Target, head-tail connector protein: MSVVVITPPSPVVTFEEVEKHLADVPAEDQTYVEGLIAAATAWIDGPAGWLGRAIGVQLLEWQLSAWPCNGRWPIPDMLEVESVSYIDSAGVEQTWPLPDPVWFENMPVVRGRPGDIRIHYWAGYGKREGDPAAWANDTPAAIKVAIMMLVAQWYHNRSSVTIGGASGVLPNTVNDLLSPYRVWRV

Starting design, a 68-residue minibinder: HHHHHREREELEEELERLQKEIMGVLAELEALLDNDGEDDAEEFRKYMQELIELIRQYHAVKEKLEAQ

The predicted pose of the binder on its target:
Amino acid sequence: MSVVVITPPSPVVTFEEVEKHLADVPAEDQTYVEGLIAAATAWIDGPAGWLGRAIGVQLLEWQLSAWPCNGRWPIPDMLEVESVSYIDSAGVEQTWPLPDPVWFENMPVVRGRPGDIRIHYWAGYGKREGDPAAWANDTPAAIKVAIMMLVAQWYHNRSSVTIGGASGVLPNTVNDLLSPYRVWRV
Amino acid sequence: HHHHHREREELEEELERLQKEIMGVLAELEALLDNDGEDDAEEFRKYMQELIELIRQYHAVKEKLEAQ
Repeated sequence: MSVVVITPPSPVVTFEEVEKHLADVPAEDQTYVEGLIAAATAWIDGPAGWLGRAIGVQLLEWQLSAWPCNGRWPIPDMLEVESVSYIDSAGVEQTWPLPDPVWFENMPVVRGRPGDIRIHYWAGYGKREGDPAAWANDTPAAIKVAIMMLVAQWYHNRSSVTIGGASGVLPNTVNDLLSPYRVWRV
Repeated sequence: HHHHHREREELEEELERLQKEIMGVLAELEALLDNDGEDDAEEFRKYMQELIELIRQYHAVKEKLEAQ
């Protein structure tokens, strides 16, 4: 089972929010701190992230060889299905019109090779707001604070920065904050 | 006093208390994140310090419970 990112995630934590935690950041450090925010967020966000879920609202492509049957999205939380395409038994690419609601019942016969089914869906902590409606950031405070803690740790310990963590191990405080949100892929 | 069951119950009660305190501090931090005032930064940092300390205590109790 494979999930790839089609539209990158929207921001989860802003520089202004991190500044509430990091006092007295010199102007010349802003680009560096923004890089740390991106790195800390990428460590936990999305199909390759530590949490096993999408955090910033992003478009994902779910690649399959057979229609799913268990009612579970591989990278939660699913917000909206954008498109469904497949290769039929004759080897022809088809687009399936989406009924509302959708869970892949009575689907056509597919050729059955890896990636012959492609489901595009929006995922993350998003809430529809406004008129016209748009995705607003709805990320839990615990996750935002965990990112801020990582950024602060890295910012204050620059000489020890083997970024991406030579260890790959989160600090105990960050781990404990994030653990309730972790999805284990089995 | 040598009842593993009672000691375990005391640790579980402490975990639950810490969890409630952590959730309360997270709610305060969430409210401060929703505000855009620069005058919130000192208050935000106070709650961040409190949160870090509460989580350290939570982790320590968890380790004691797992050692049971």

All structures and binding effects described here were computed, and none was measured.

With L33Y+N35K+M48Q, the modelled interface deteriorated sharply from that of the starting design, which remained the baseline. Binder L33, on the first helix, had rested against target E17 and K144, while M48, on the second, had lain against target H21, V145 and M149. Loop residue N35 had only grazed target K20. The variant could not be placed reliably on the target. A bulkier ring at 33, a positive charge near a lysine and a polar amide on a greasy patch are all plausible liabilities, but their effects could not be separated.

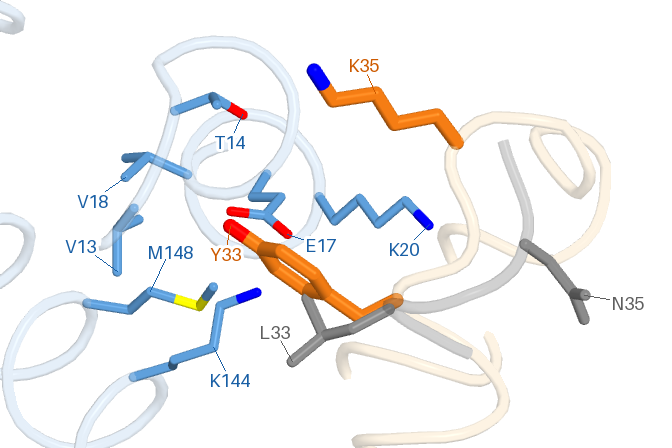
L33Y and N35K laid onto the earlier design's pose near target E17, K20, K144 and M148, with old side chains in gray, new ones in orange and target residues in blue. The close-ups each come from a single predicted structure, whose polar contacts are dashed; a bond that most other predictions lack is treated as absent in the text.

L29M+K62Y was predicted to bind more weakly than the baseline and was dropped. On the first helix, methionine at 29 settled against target V145, which leucine had hardly reached, and binder L26 also gained contact with that valine. On the second helix, however, K62 lost its salt bridge to target D176, and the tyrosine found no lasting partner. The missing charge pair may have outweighed the added packing, though neither edit was tested alone.

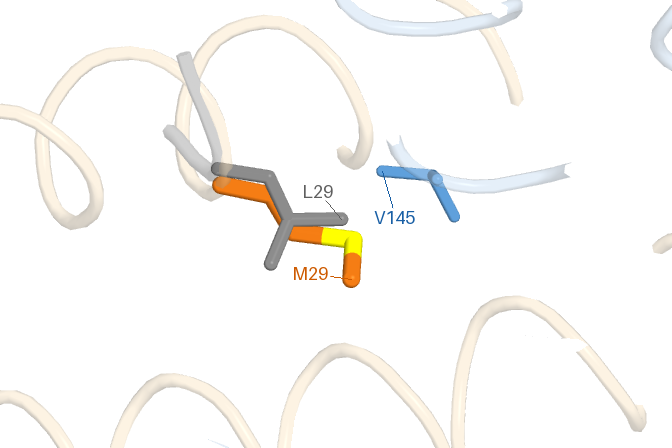
L29M beside target V145.

The modelled interface improved with E30D+A41G, and this variant became the baseline. The shorter acid at 30, on the first helix, still lay against target A141. Position 41, on the second helix, only skimmed target K20 as either alanine or glycine. These essentially unchanged contacts did not explain the gain or show which edit supplied it.

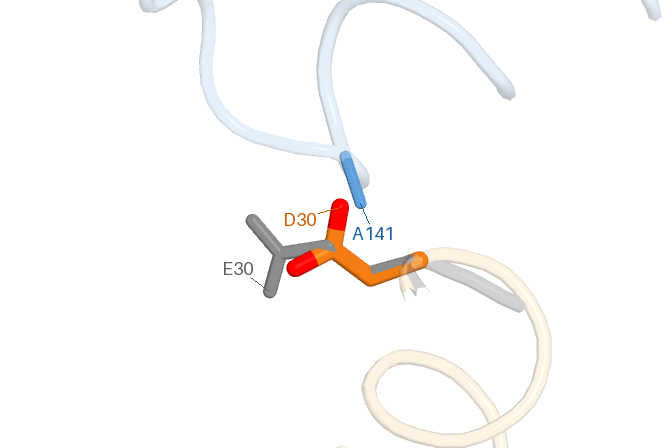
E30D next to target A141.

L26V weakened predicted binding and was not kept. Leucine at this first-helix position had touched target A142 and L177. Valine touched target A141 and A142 but no longer reached L177, and binder I52 lost its contact with target M149. The longer side chain was probably needed to span this hydrophobic patch, and shortening it may have altered how the other helix sat.

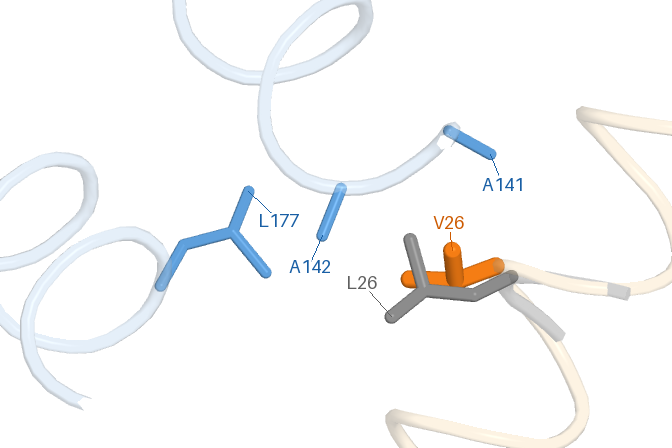
L26V with target A141, A142 and L177.

D40T left the modelled interface about as good as before, and the baseline stayed in place. At the start of the binder's second helix, the salt bridge from D40 to target K20 gave way to a hydrogen bond from threonine. The backbone hydrogen bond between binder L32 and that lysine also disappeared. A negative charge at 40 therefore seemed dispensable.

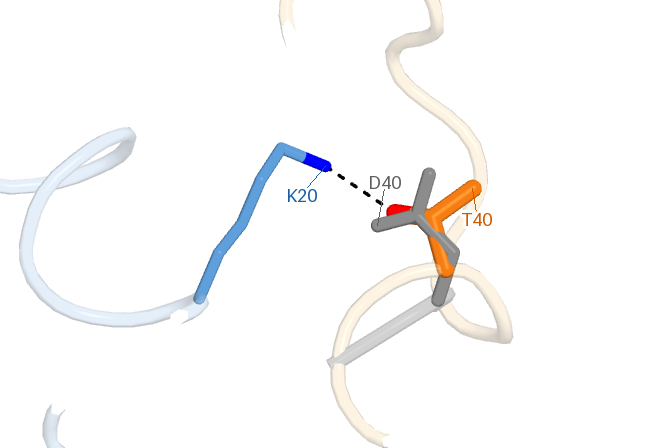
D40T beside target K20.

F44L was predicted to bind far more weakly, so the baseline kept its phenylalanine. From the second helix, the F44 ring had pressed against target K20, H21 and M148. With leucine there, no dependable binding pose emerged. Hydrophobicity alone was evidently not enough, perhaps because a broad, flat ring covers a lysine's carbon chain, a histidine and a methionine better than a branched side chain can.

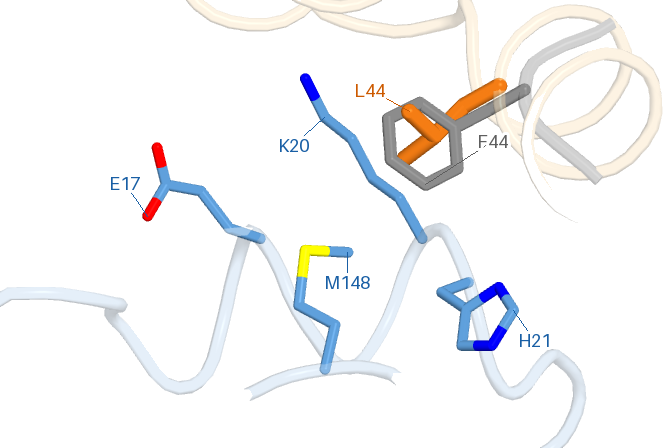
F44L among target E17, K20, H21 and M148.

With F44V the modelled interface deteriorated, and this edit was also set aside. Valine held on to target K20 but lost H21 and M148. Although binder L26 gained contact with target V145, other losses spread widely: binder L33 left target K144, binder H59 lost its hydrogen bond to target N172, and binder K62 lost its salt bridge to target D176. This suggested that the ring helps seat the whole binder. The contacts did not reveal why the smaller valine did less harm than leucine.

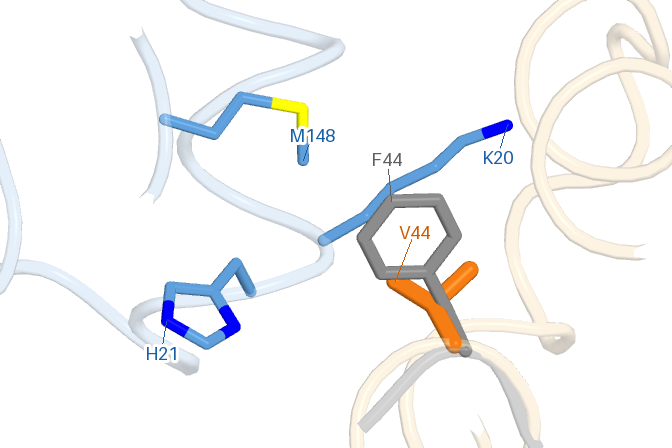
F44V facing target K20, H21 and M148.

For N35D+D40P+F44H, predicted binding was much weaker than for the baseline, and the variant was discarded. It had no trustworthy pose, so new contacts could not be assessed. The edits changed a loop residue at the fringe of target K20, removed the acid paired with that lysine, and replaced the phenylalanine with a smaller, more polar ring. Losing F44 was a likely contributor given the earlier substitutions there, although proline could also have disturbed the start of the second helix.

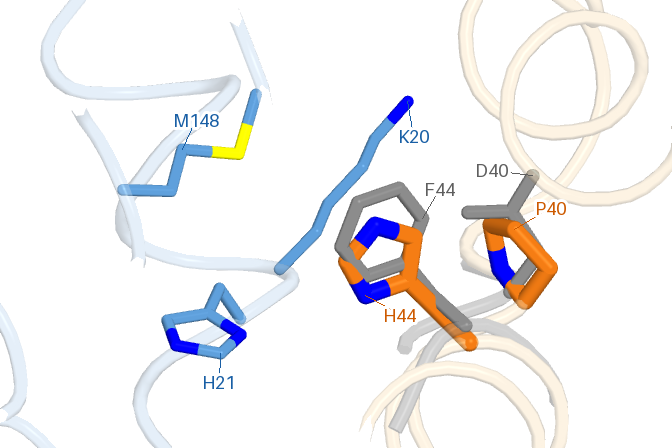
F44H and D40P near target K20, H21 and M148.

The modelled interface deteriorated severely with E38R+R45V+H59L, and none of these edits was carried forward. Binder R45 had hydrogen-bonded to the backbone of target K20 while lying along target H21 and A23. Further along the second helix, H59 had hydrogen-bonded to target N172 and D176. Valine and leucine side chains cannot make such bonds, and the loop edit at 38 reversed a charge near target K20. The model gave no convincing placement, and the blame could not be assigned to any one edit.

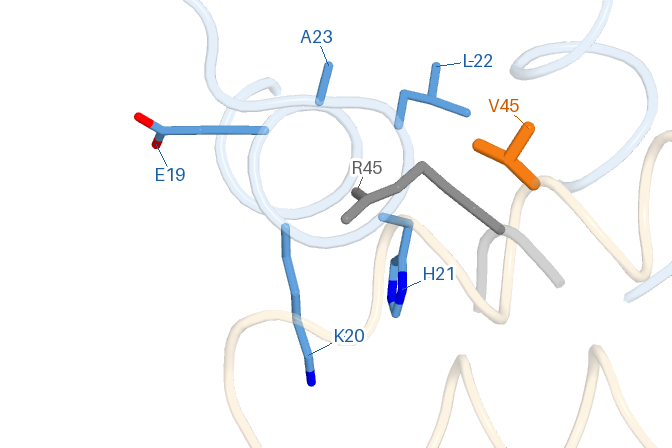
R45V alongside target K20, H21 and A23.

L29M+D39G+D40V was predicted to bind more tightly and became the new baseline. Binder M29 lay against target V145, as leucine did in the preceding baseline, and loop position 39 had no persistent partner before or after. V40 traded the salt bridge with target K20 for nonpolar contact with it. Elsewhere, binder L26 gained target A141 and V145, and binder D30 formed a salt bridge with target K144, while the backbone bond from binder L32 to target K20 was lost. A snugger fit of the first helix may explain the gain, but no single edit could be credited. L29M had now appeared in both a loss and a gain, this time with K62 intact.

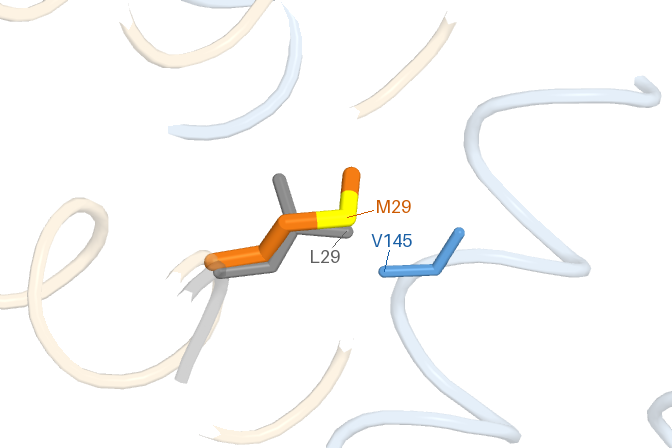
L29M against target V145.

L33A made the modelled interface deteriorate drastically and was rejected. In the baseline, this leucine near the end of the first helix contacted target E17, K144 and M148, and its backbone hydrogen-bonded to target K20. The alanine variant could not be positioned with any certainty. Since alanine offers the same backbone groups, the loss most likely came from removing the side chain's hydrophobic bulk.

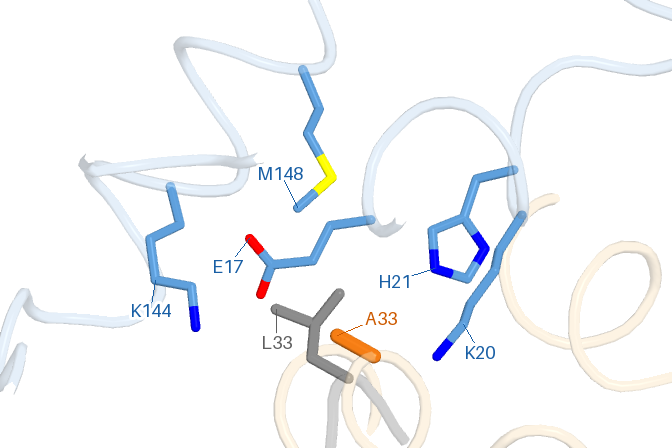
L33A amid target E17, K20, K144 and M148.

Predicted binding tightened with I55L, which joined the baseline. On the second helix, isoleucine had touched target T173, D176 and L177, and leucine kept only T173 and L177. Binder D30 also lost its salt bridge to target K144, and binder D36 came close to the similarly charged target E16. These changes did not account for the improvement. Leucine's different branching may fit the site more comfortably, and it generally suits a helix better.

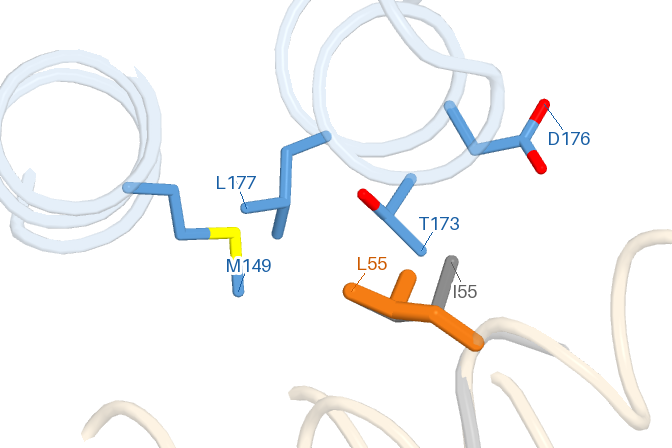
I55L with target M149, T173, D176 and L177.

L26W+N35Q+L55R was predicted to bind much more weakly, leaving the baseline unchanged. Binder L26 had been nestled among target A141, A142, V145 and L177, and binder L55 had met target T173 and L177. In the loop, N35 had made a backbone hydrogen bond to target K20. No reliable pose was found for the variant. Tryptophan may have crowded its site and arginine may have put a charge against a nonpolar surface, but neither was tested separately.

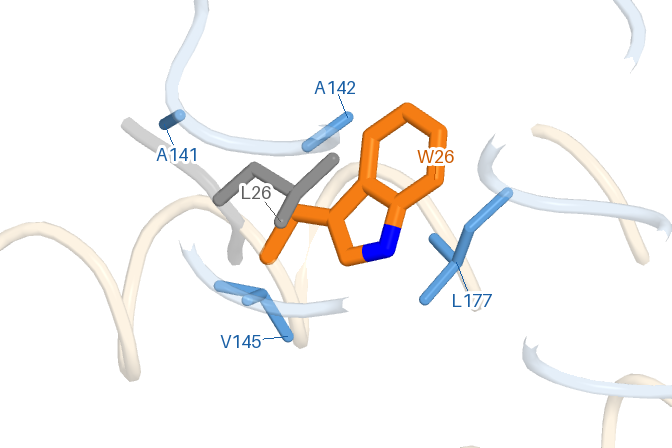
L26W among target A141, A142, V145 and L177.

D36N made no appreciable difference to the modelled interface and was not adopted. The binder's loop aspartate had formed a salt bridge with target K20 while sitting close to target E16. Asparagine removed the like-charge pairing and hydrogen-bonded to the lysine instead. Reduced repulsion and reduced attraction may have roughly cancelled.

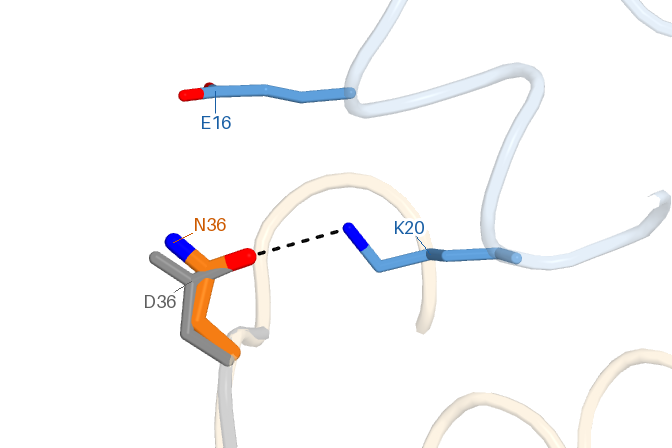
D36N near target E16 and K20.

With L32Y, the modelled interface deteriorated, and the leucine was retained. Both residues made only glancing contact with target K20 from the first helix, but in the variant binder L26 lost its contact with target A141. The cost was probably indirect, perhaps a small shift of the helix to accommodate the ring.

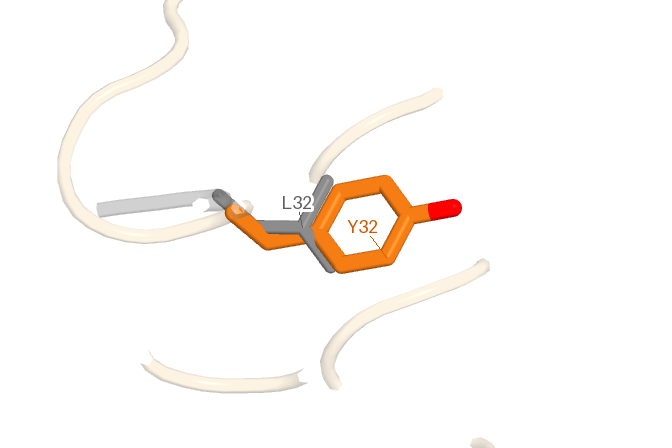
L32Y, with no target residue close enough to be drawn.

The best design carried L29M+E30D+D39G+D40V+A41G+I55L. It had a confidently modelled interface and was predicted to bind far more tightly than the starting design.

Final design: HHHHHREREELEEELERLQKEIMGVLAEMDALLDNDGEGVGEEFRKYMQELIELLRQYHAVKEKLEAQ

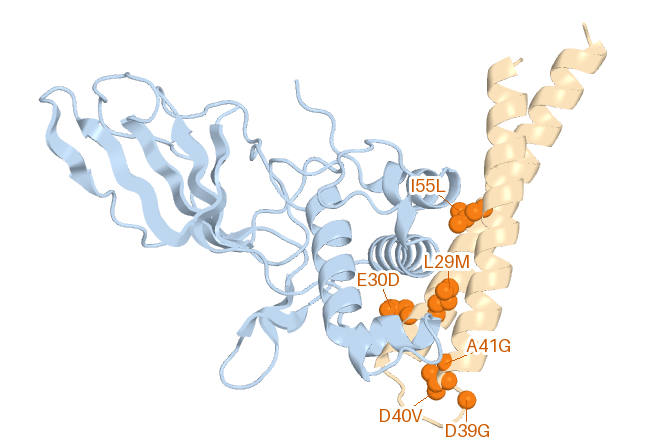
The whole final complex, with the target in pale blue, the binder in pale orange and the side chains that differ from the start as orange spheres.

Against this target, the predictions favored a hydrophobic face spread over both binder helices. Single edits gave the clearest support to phenylalanine at 44 against target K20, H21 and M148, and to leucine at 33 against target E17, K144 and M148. They also favored leucine at 26 and 55, reaching target L177. Binder M29, M48 and L51 completed that face over target V145 and M149, although their individual contributions were not isolated.

Around this core, the favored designs kept binder R45 bonded to the backbone of target K20, binder H59 bonded to target N172 and D176, and binder K62 paired with target D176. The evidence for these came only from combined edits. Salt bridges to target K20 from binder positions 36 and 40 could each be replaced by a hydrogen bond at little predicted cost. The predictions argued against shrinking the side chains at 26, 33 or 44 and against tyrosine at 32, and, less directly, against putting bulkier or polar residues into the hydrophobic face.